A lysine on one helix of a helicase from Gammaproteobacteria gave this largely hydrophobic site a distinctive positive charge. The binder was an antibody Fv, numbered here sequentially along each chain. All structures and binding outcomes were predicted, and none was measured.

Target: MKFRFLLWMLGLLMSRASRSNPAFQQQLAGKALTFQLQTFDGKVARHFVVSDQRITSRAGTVAEPAFAICFKDAAFGFATLQAKNKQLAFMKGIQDQDIQIKGNPGLVIWFQGLMKYLKPRKKKV

Starting design: VH: EVQLVQSGAEVKKPGSSVKVSCKASGGIFRYYLFSWVRQAPGQGLEWMGGISPLLGTTNYAQKFQGRVTITADESTSTAYMELSSLRSEDTAVYYCARINQLFQTEVIWGQGTLVTVSS VL: NFMLTQPHSVSESPGKTVTISCTRSSGSIGGNDVYWYQQRPGSAPTTVIYRDDDRPSGVPDRFSGSIDSSSNSASLTISGLKTEDEADYYCQSDDLLTGIFVFGGGTKLTVL

This is the structural model for those sequences.
């Protein structure tokens, strides 16, 4: 339940950023691909379609995503995406084999670069 | 815990070559970008080049292109930097550093390797 | 093809706050992640800030990083200065797809 909702919210945030944030739009230039976030068993999944400098998303998996980030289960996926230090949480998840990355690694690096545009930057200390 | 242990200090003559090793422990080797950075006495940090086992790529700073060779051996979890045609201005501490290329965390630095080039 | 410019030195008294700037010459500072390293004499650098404003485990929360798009700069702020903070500080930006690193010239922090 919680992970499914969080993935839906992520899809909403990305869709809004693709329409309203020029820096985010610049990162989408020249990209035409589908990627997905899912549990290992696929019971909680969302795929994201990048086309024409826009992102849309739908629940479920597709047959051949450009990459997939797979979480051990829904509780782990929710905790990871809510972590204060997401980079450390993802790295530990991969080291512990609680997260699996499938597909094109260069596109995963690109995707990681998108995430900073979805959070407010701190402007003062 | 992740550590980078470099080979020991070296004294070299001008015109020779040096090869510095950097052994990584901890983590998954293929996810880490290895970078080589040097620091001449009293000077700042200068990037030399790096290798990405994940992407299968190697890139060099223009200043060192043609003199530097960076390689990696996943079976021993070791990265290497070889600098040829050594000059006295190549006297420096040579560092390896690594960063998770997929999900960035802190950069981990090796202890440094002093290379002295003198006649 | 950009440079990162830092002041050569800064100084401040114990207990006070200091800010070290890192100004990017071309392109947006926000286009690449910014890292900050502390280096004491005779020692290897250590990371104090990664990805603009994240702290590694063991780095005190009095160290903080920020980005200012209007001045095209990053900043390292150290509050509650201690004499042990006296060191050289380097900013760095990277392009993880190419693996290219760009370092600032470094800033010597003196705690008076």
């Amino acid at each position: 339940m919680k992970f499914r909702f969080l993935l839906w919210m992520l899809g909403l945030l990305m869709s809004r950023a693709s329409r309203s944030n020029p820096a985010f739009q610049q990162q989408l230039a020249g990209k035409a691909l589908t990627f997905q976030l899912q549990t290992f068993d696929g019971k909680v999944a969302r795929h994201f379609v990048v086309s024409d400098q826009r992102i849309t998303s739908r629940a479920g998996t597709v047959a051949e995503p450009a990459f997939a980030i797979c979480f051990k289960d829904a509780a782990f996926g929710f905790a990871t995406l809510q972590a204060k230090n997401k980079q450390l949480a993802f790295m530990k998840g991969i080291q512990d084999q609680d997260i699996q990355i499938k597909g094109n690694p260069g596109l995963v690096i690109w995707f990681q670069g998108l995430m900073k545009y979805l959070k407010p930057r701190k402007k003062k200390v | 815990e992740v550590q980078l242990v470099q080979s020991g200090a070296e004294v070299k003559k001008p015109g020779s070559s040096v090869k510095v090793s950097c052994k990584a422990s901890g983590g998954i080797f293929r996810y880490y970008l290895f970078s080589w950075v040097r620091q001449a006495p009293g000077q700042g940090l200068e990037w030399m080049g790096g290798i990405s086992p994940l992407l299968g790529t190697t890139n060099y700073a223009q200043k060192f292109q043609g003199r530097v060779t960076i390689t990696a051996d996943e079976s021993t979890s070791t990265a290497y930097m070889e600098l040829s045609s050594l000059r006295s201005e190549d006297t420096a501490v040579y560092y390896c550093a690594r960063i998770n290329q997929l999900f960035q965390t802190e950069v981990i630095w090796g202890q440094g390797t002093l290379v002295t080039v003198s006649s | 093809n950009f440079m990162l410019t830092q002041p050569h030195s800064v100084s401040e008294s114990p207990g006070k706050t200091v800010t070290i700037s890192c100004t990017r010459s071309s392109g947006s500072i926000g286009g690449n992640d910014v890292y900050w390293y502390q280096q004491r004499p005779g020692s290897a650098p250590t990371t104090v800030i990664y990805r603009d404003d994240d702290r590694p485990s063991g780095v005190p929360d009095r160290f903080s990083g920020s980005i200012d798009s209007s001045s095209n700069s990053a900043s390292l702020t150290i509050s509650g200065l201690k004499t042990e903070d006296e060191a050289d500080y380097y900013c760095q930006s990277d392009d993880l797809l190419t693996g290219i690193f760009v370092f600032g010239g470094g800033t010597k922090l003196t705690v008076l």

At the start, VH Leu54, Leu55 and Leu102 covered a patch formed by target Pro105, Val108 and Ile109. VH Phe103 lay against target Gln87, Phe90, Ile94 and Gln112, while VL Asp33 formed a salt bridge with the lysine, target Lys116.

## Design 1

Changing VH Asn100 to Asp was a predicted loss for binding. The Asn, in CDR-H3, had rested against target Met91, which the Asp only grazed. Backbone hydrogen bonds from VH Gln104 to target Gln87 and VL Gly30 to target Lys116 also disappeared, suggesting that the loop as it then stood accommodated Asp poorly.

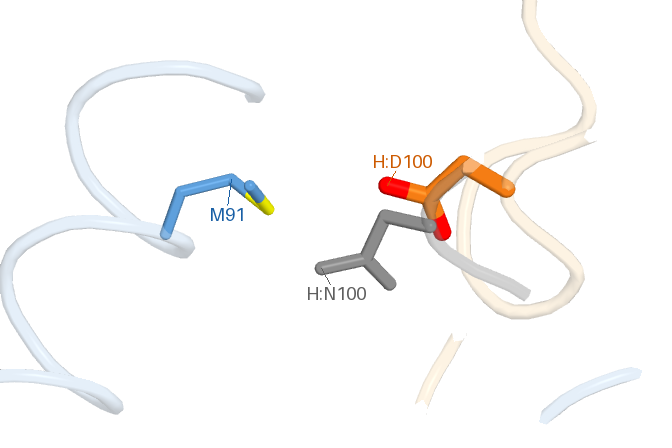
VH Asn100 to Asp beside target Met91, with the old side chain gray, the new one orange and the target blue. These views use one predicted model apiece and draw its polar contacts as dashes; only those that persist from model to model count as bonds in the text.

## Design 2

With VH Ile28 to Phe, Leu54 to Val and Gln101 to Ile, predicted affinity sank far below the starting design's. The original residues had, respectively, brushed target Ile94 and Gln95, met Pro105 and met Ile109. No reliable pose emerged, and no single change could be blamed.

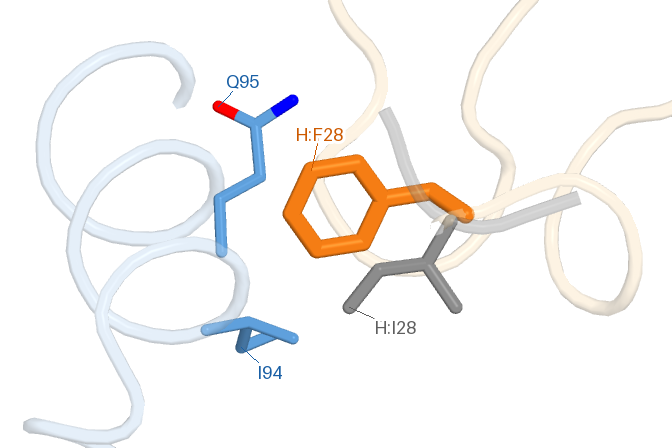
VH Ile28 to Phe, laid onto the earlier pose near target Ile94 and Gln95.

## Design 3

Binding was modelled for VH Asn100 to Asp, VH Thr105 to Asp and VL Phe101 to Trp, and the result was a loss. VH Thr105 had touched target Gln87, Leu88 and Met91; its replacement kept only Gln87, adding a hydrogen bond. Neither other new residue made steady contact. Lost hydrophobic contact may have contributed, though the changes were not separated.

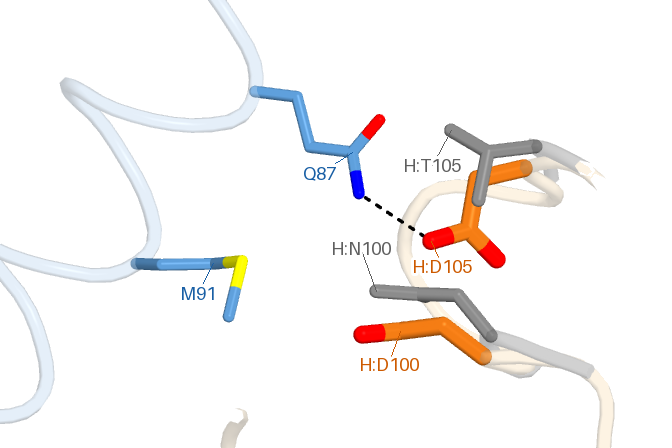
VH Thr105 to Asp and Asn100 to Asp near target Gln87 and Met91, with the old binder laid onto the new pose.

## Design 4

VH Leu102 to Lys gave a binder predicted to be far looser than the starting design. The Leu had sat against target Val108, and the variant could not be placed with confidence. A charged side chain probably suited that hydrophobic surface badly.

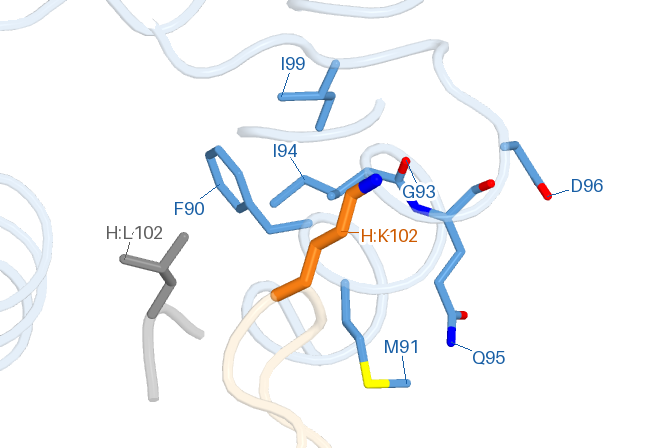
VH Leu102 to Lys, laid onto the earlier pose, with target residues including Phe90, Met91 and Ile94.

## Design 5

VH Leu54 to Asn was a large loss for predicted binding. This CDR-H2 position still met target Pro105 and gained hydrogen bonds to the backbone of target Ile101 and Gly103, but in a different pose. The polar bonds apparently could not replace leucine's nonpolar fit against proline.

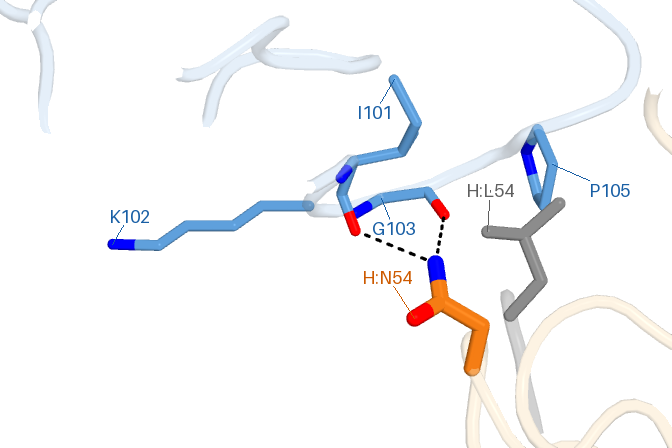
VH Leu54 to Asn near target Ile101, Gly103 and Pro105, with the old binder laid onto the new pose.

## Design 6

With VL Asp52 to Tyr, expected affinity fell below that of the best design so far. The Asp had made no steady contact, whereas the Tyr lay against target Lys116 and hydrogen-bonded to it. However, VL Gly30 lost its bond to that lysine, and VH Gln104 and VL Arg51 lost their hold on target Gln87, probably outweighing the gain.

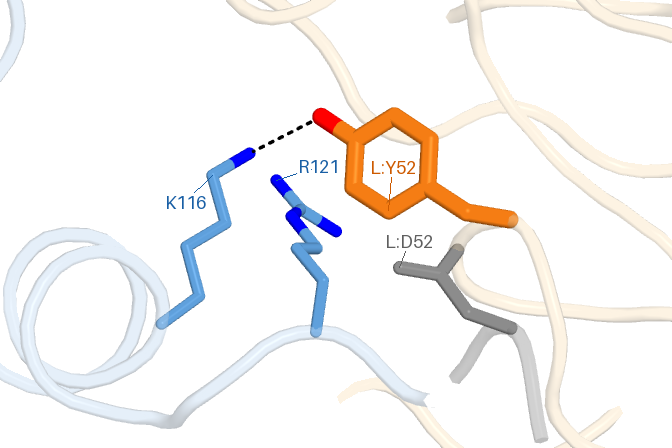
VL Asp52 to Tyr with target Lys116 and Arg121.

## Design 7

For VH Asn100 to Asp, VH Thr105 to Pro and VL Asn32 to Arg, the computed result was a large loss of binding. Both VH residues had contacted target Met91, and VL Asn32 had skimmed target Lys116. Proline may have distorted CDR-H3, but with combined changes and no trustworthy pose, the cause stayed open.

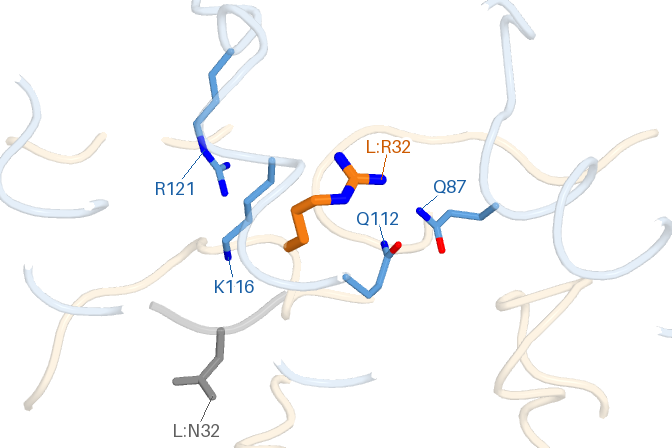
VL Asn32 to Arg, laid onto the earlier pose, with target Gln87, Gln112, Lys116 and Arg121.

## Design 8

VL Asp33 to Tyr produced a looser predicted binder. The ring leaned on target Lys116, but the salt bridge was gone, and VL Arg51 now sat near the like charge of target Lys119. Charge pairing seemed to matter more here than bulk.

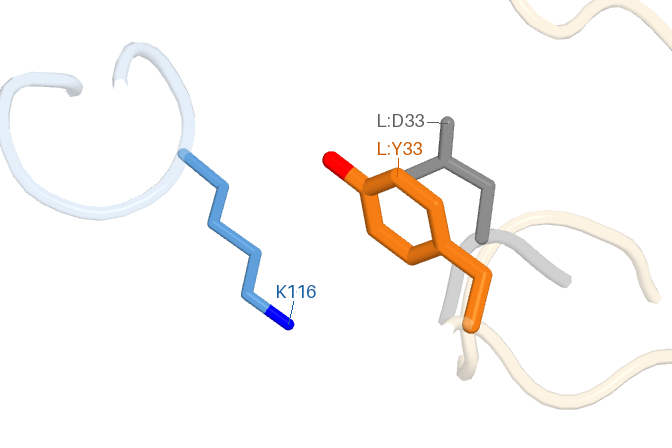
VL Asp33 to Tyr with target Lys116.

## Design 9

Together, VH Tyr32 to Arg, VL Gly31 to Ala and VL Asp53 to Arg were a predicted loss. The original residues had touched the target only lightly, and neither Arg found a steady partner. VH Phe103 exchanged its packing against target Gln112 for a backbone hydrogen bond. Reversing the charge of VL Asp53, near target Lys122, may have hurt, but was not tested alone.

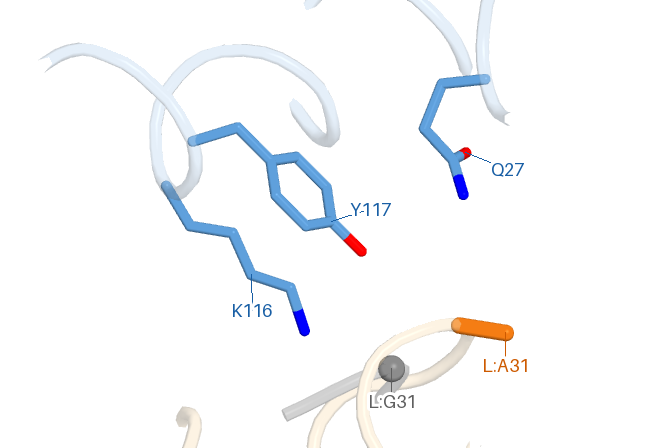
VL Gly31 to Ala with target Gln27, Lys116 and Tyr117.

## Design 10

With VH Gln104 to Gly, predicted affinity rose above the starting design's, and the change was carried forward. The backbone hydrogen bond to target Gln87 vanished, the pose shifted, and VH Phe103 lost contact with target Ile94. These contacts did not explain the gain; glycine may have let CDR-H3 adopt a less strained shape.

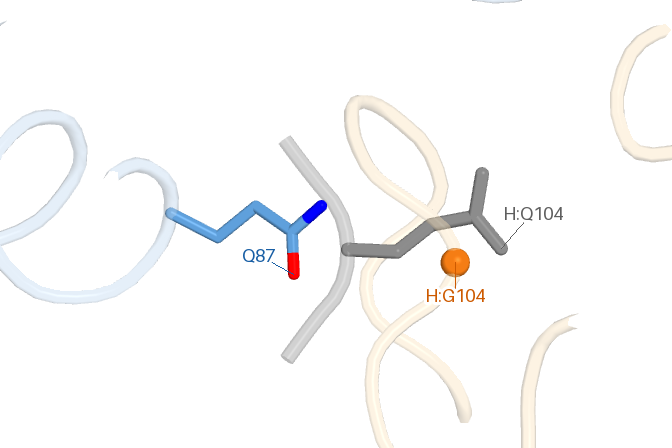
VH Gln104 to Gly with target Gln87.

## Design 11

Binding was modelled for VL Asn32 to Leu, and the result was parity with the best design so far. Both side chains only brushed target Lys116, so polarity probably mattered little here. The change was not kept.

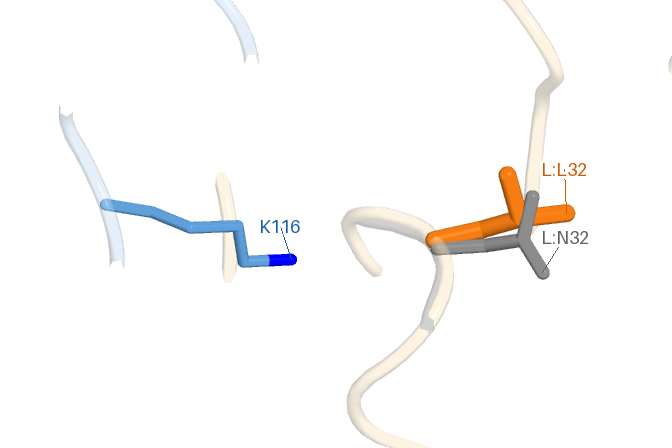
VL Asn32 to Leu with target Lys116.

## Design 12

VL Asn32 to Ser gave a binder predicted to be about as tight as the best design so far. The smaller side chain made the same glancing contact with target Lys116 and was also set aside.

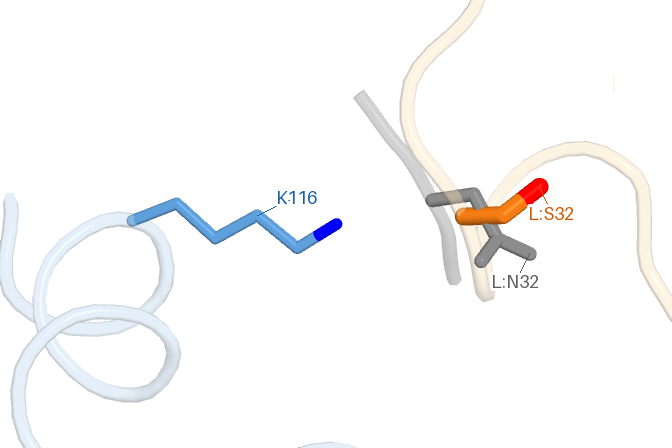
VL Asn32 to Ser with target Lys116.

## Design 13

VH Asn100 to Asp, now alongside VH Gly104, was a predicted gain and was kept. The Asn had by then only grazed target Met91, but the Asp settled against it as the pose shifted. VH Leu102 gained target Pro105 and Ile109, and VH Ile28 a backbone hydrogen bond to target Gln95, though VH Tyr31 left target Met91 and VL Leu97 left target Gly106. Since the same change had hurt in design 1, its benefit apparently depended on the glycine.

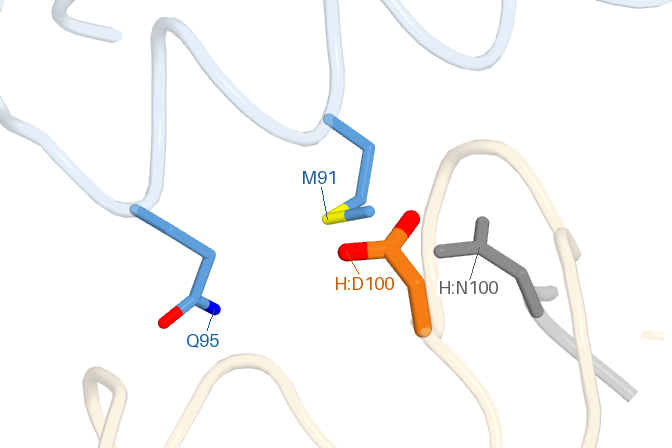
VH Asn100 to Asp with target Met91 and Gln95.

## Design 14

With VL Asn32 to Tyr, expected affinity stayed level with the best design so far. The Asn no longer made steady contact, and the Tyr scarcely reached target Lys116. VH Thr105 gained contact with target Gln87 without evident benefit, and the change was dropped.

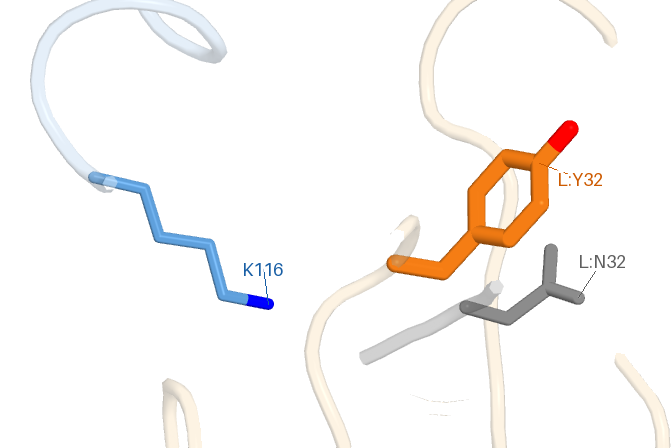
VL Asn32 to Tyr with target Lys116.

## Design 15

For VL Gly30 to Ile, Asn32 to Leu and Arg51 to Gln, the computed result was a gain in binding, and all were kept. VL Ile30 newly brushed target Arg121, while VL Leu32 made no steady contact. VL Gln51 lay against target Gln87 as the Arg had, and VH Thr105 joined it. Removing a positive charge near a lysine-rich surface may have helped, but no change could be credited alone.

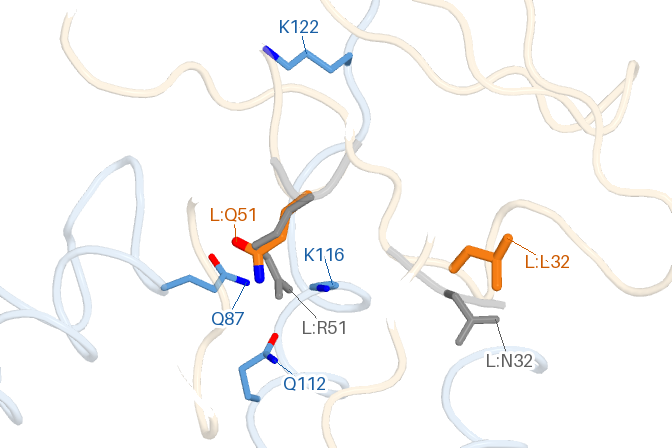
VL Arg51 to Gln and Asn32 to Leu with target Gln87, Gln112, Lys116 and Lys122.

## What the predictions favored

Design 15 was the best overall, predicted to bind far better than the start. It carried VH Asp100 and Gly104 with VL Ile30, Leu32 and Gln51.

Final design: VH: EVQLVQSGAEVKKPGSSVKVSCKASGGIFRYYLFSWVRQAPGQGLEWMGGISPLLGTTNYAQKFQGRVTITADESTSTAYMELSSLRSEDTAVYYCARIDQLFGTEVIWGQGTLVTVSS VL: NFMLTQPHSVSESPGKTVTISCTRSSGSIIGLDVYWYQQRPGSAPTTVIYQDDDRPSGVPDRFSGSIDSSSNSASLTISGLKTEDEADYYCQSDDLLTGIFVFGGGTKLTVL

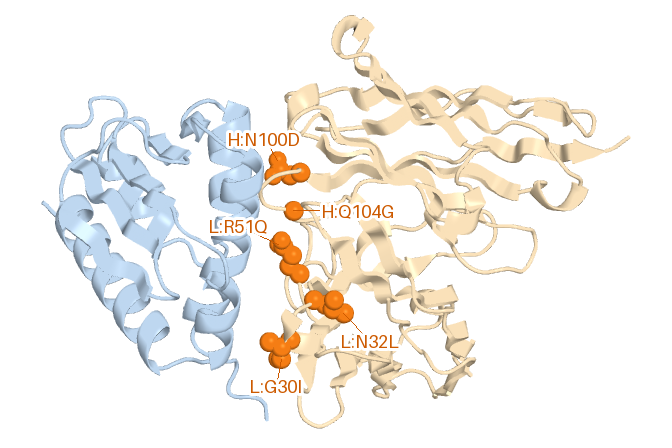
The final complex, with the target pale blue, the binder pale orange and the changed side chains as orange spheres.

The predictions favored a hydrophobic core: VH Leu54, Leu55 and Leu102 and VL Leu97 over target Pro105, Val108 and Ile109, with VH Phe103 against target Phe90 and Ile94, and VH Thr105 against target Leu88 and Met91. They preferred Gly at VH 104, and Asp at VH 100 only in its company. At the rim, the best design paired VL Asp33 and Asp53 with target Lys116 and Lys122, while VL 32 tolerated Leu, Ser or Tyr.

They disfavored polar or charged replacements for the core leucines tested, and Tyr in place of VL Asp33 or Asp52, even where new hydrogen bonds appeared. Designs that added Arg or replaced VH Thr105 also fared worse, although those changes were only tried in combination.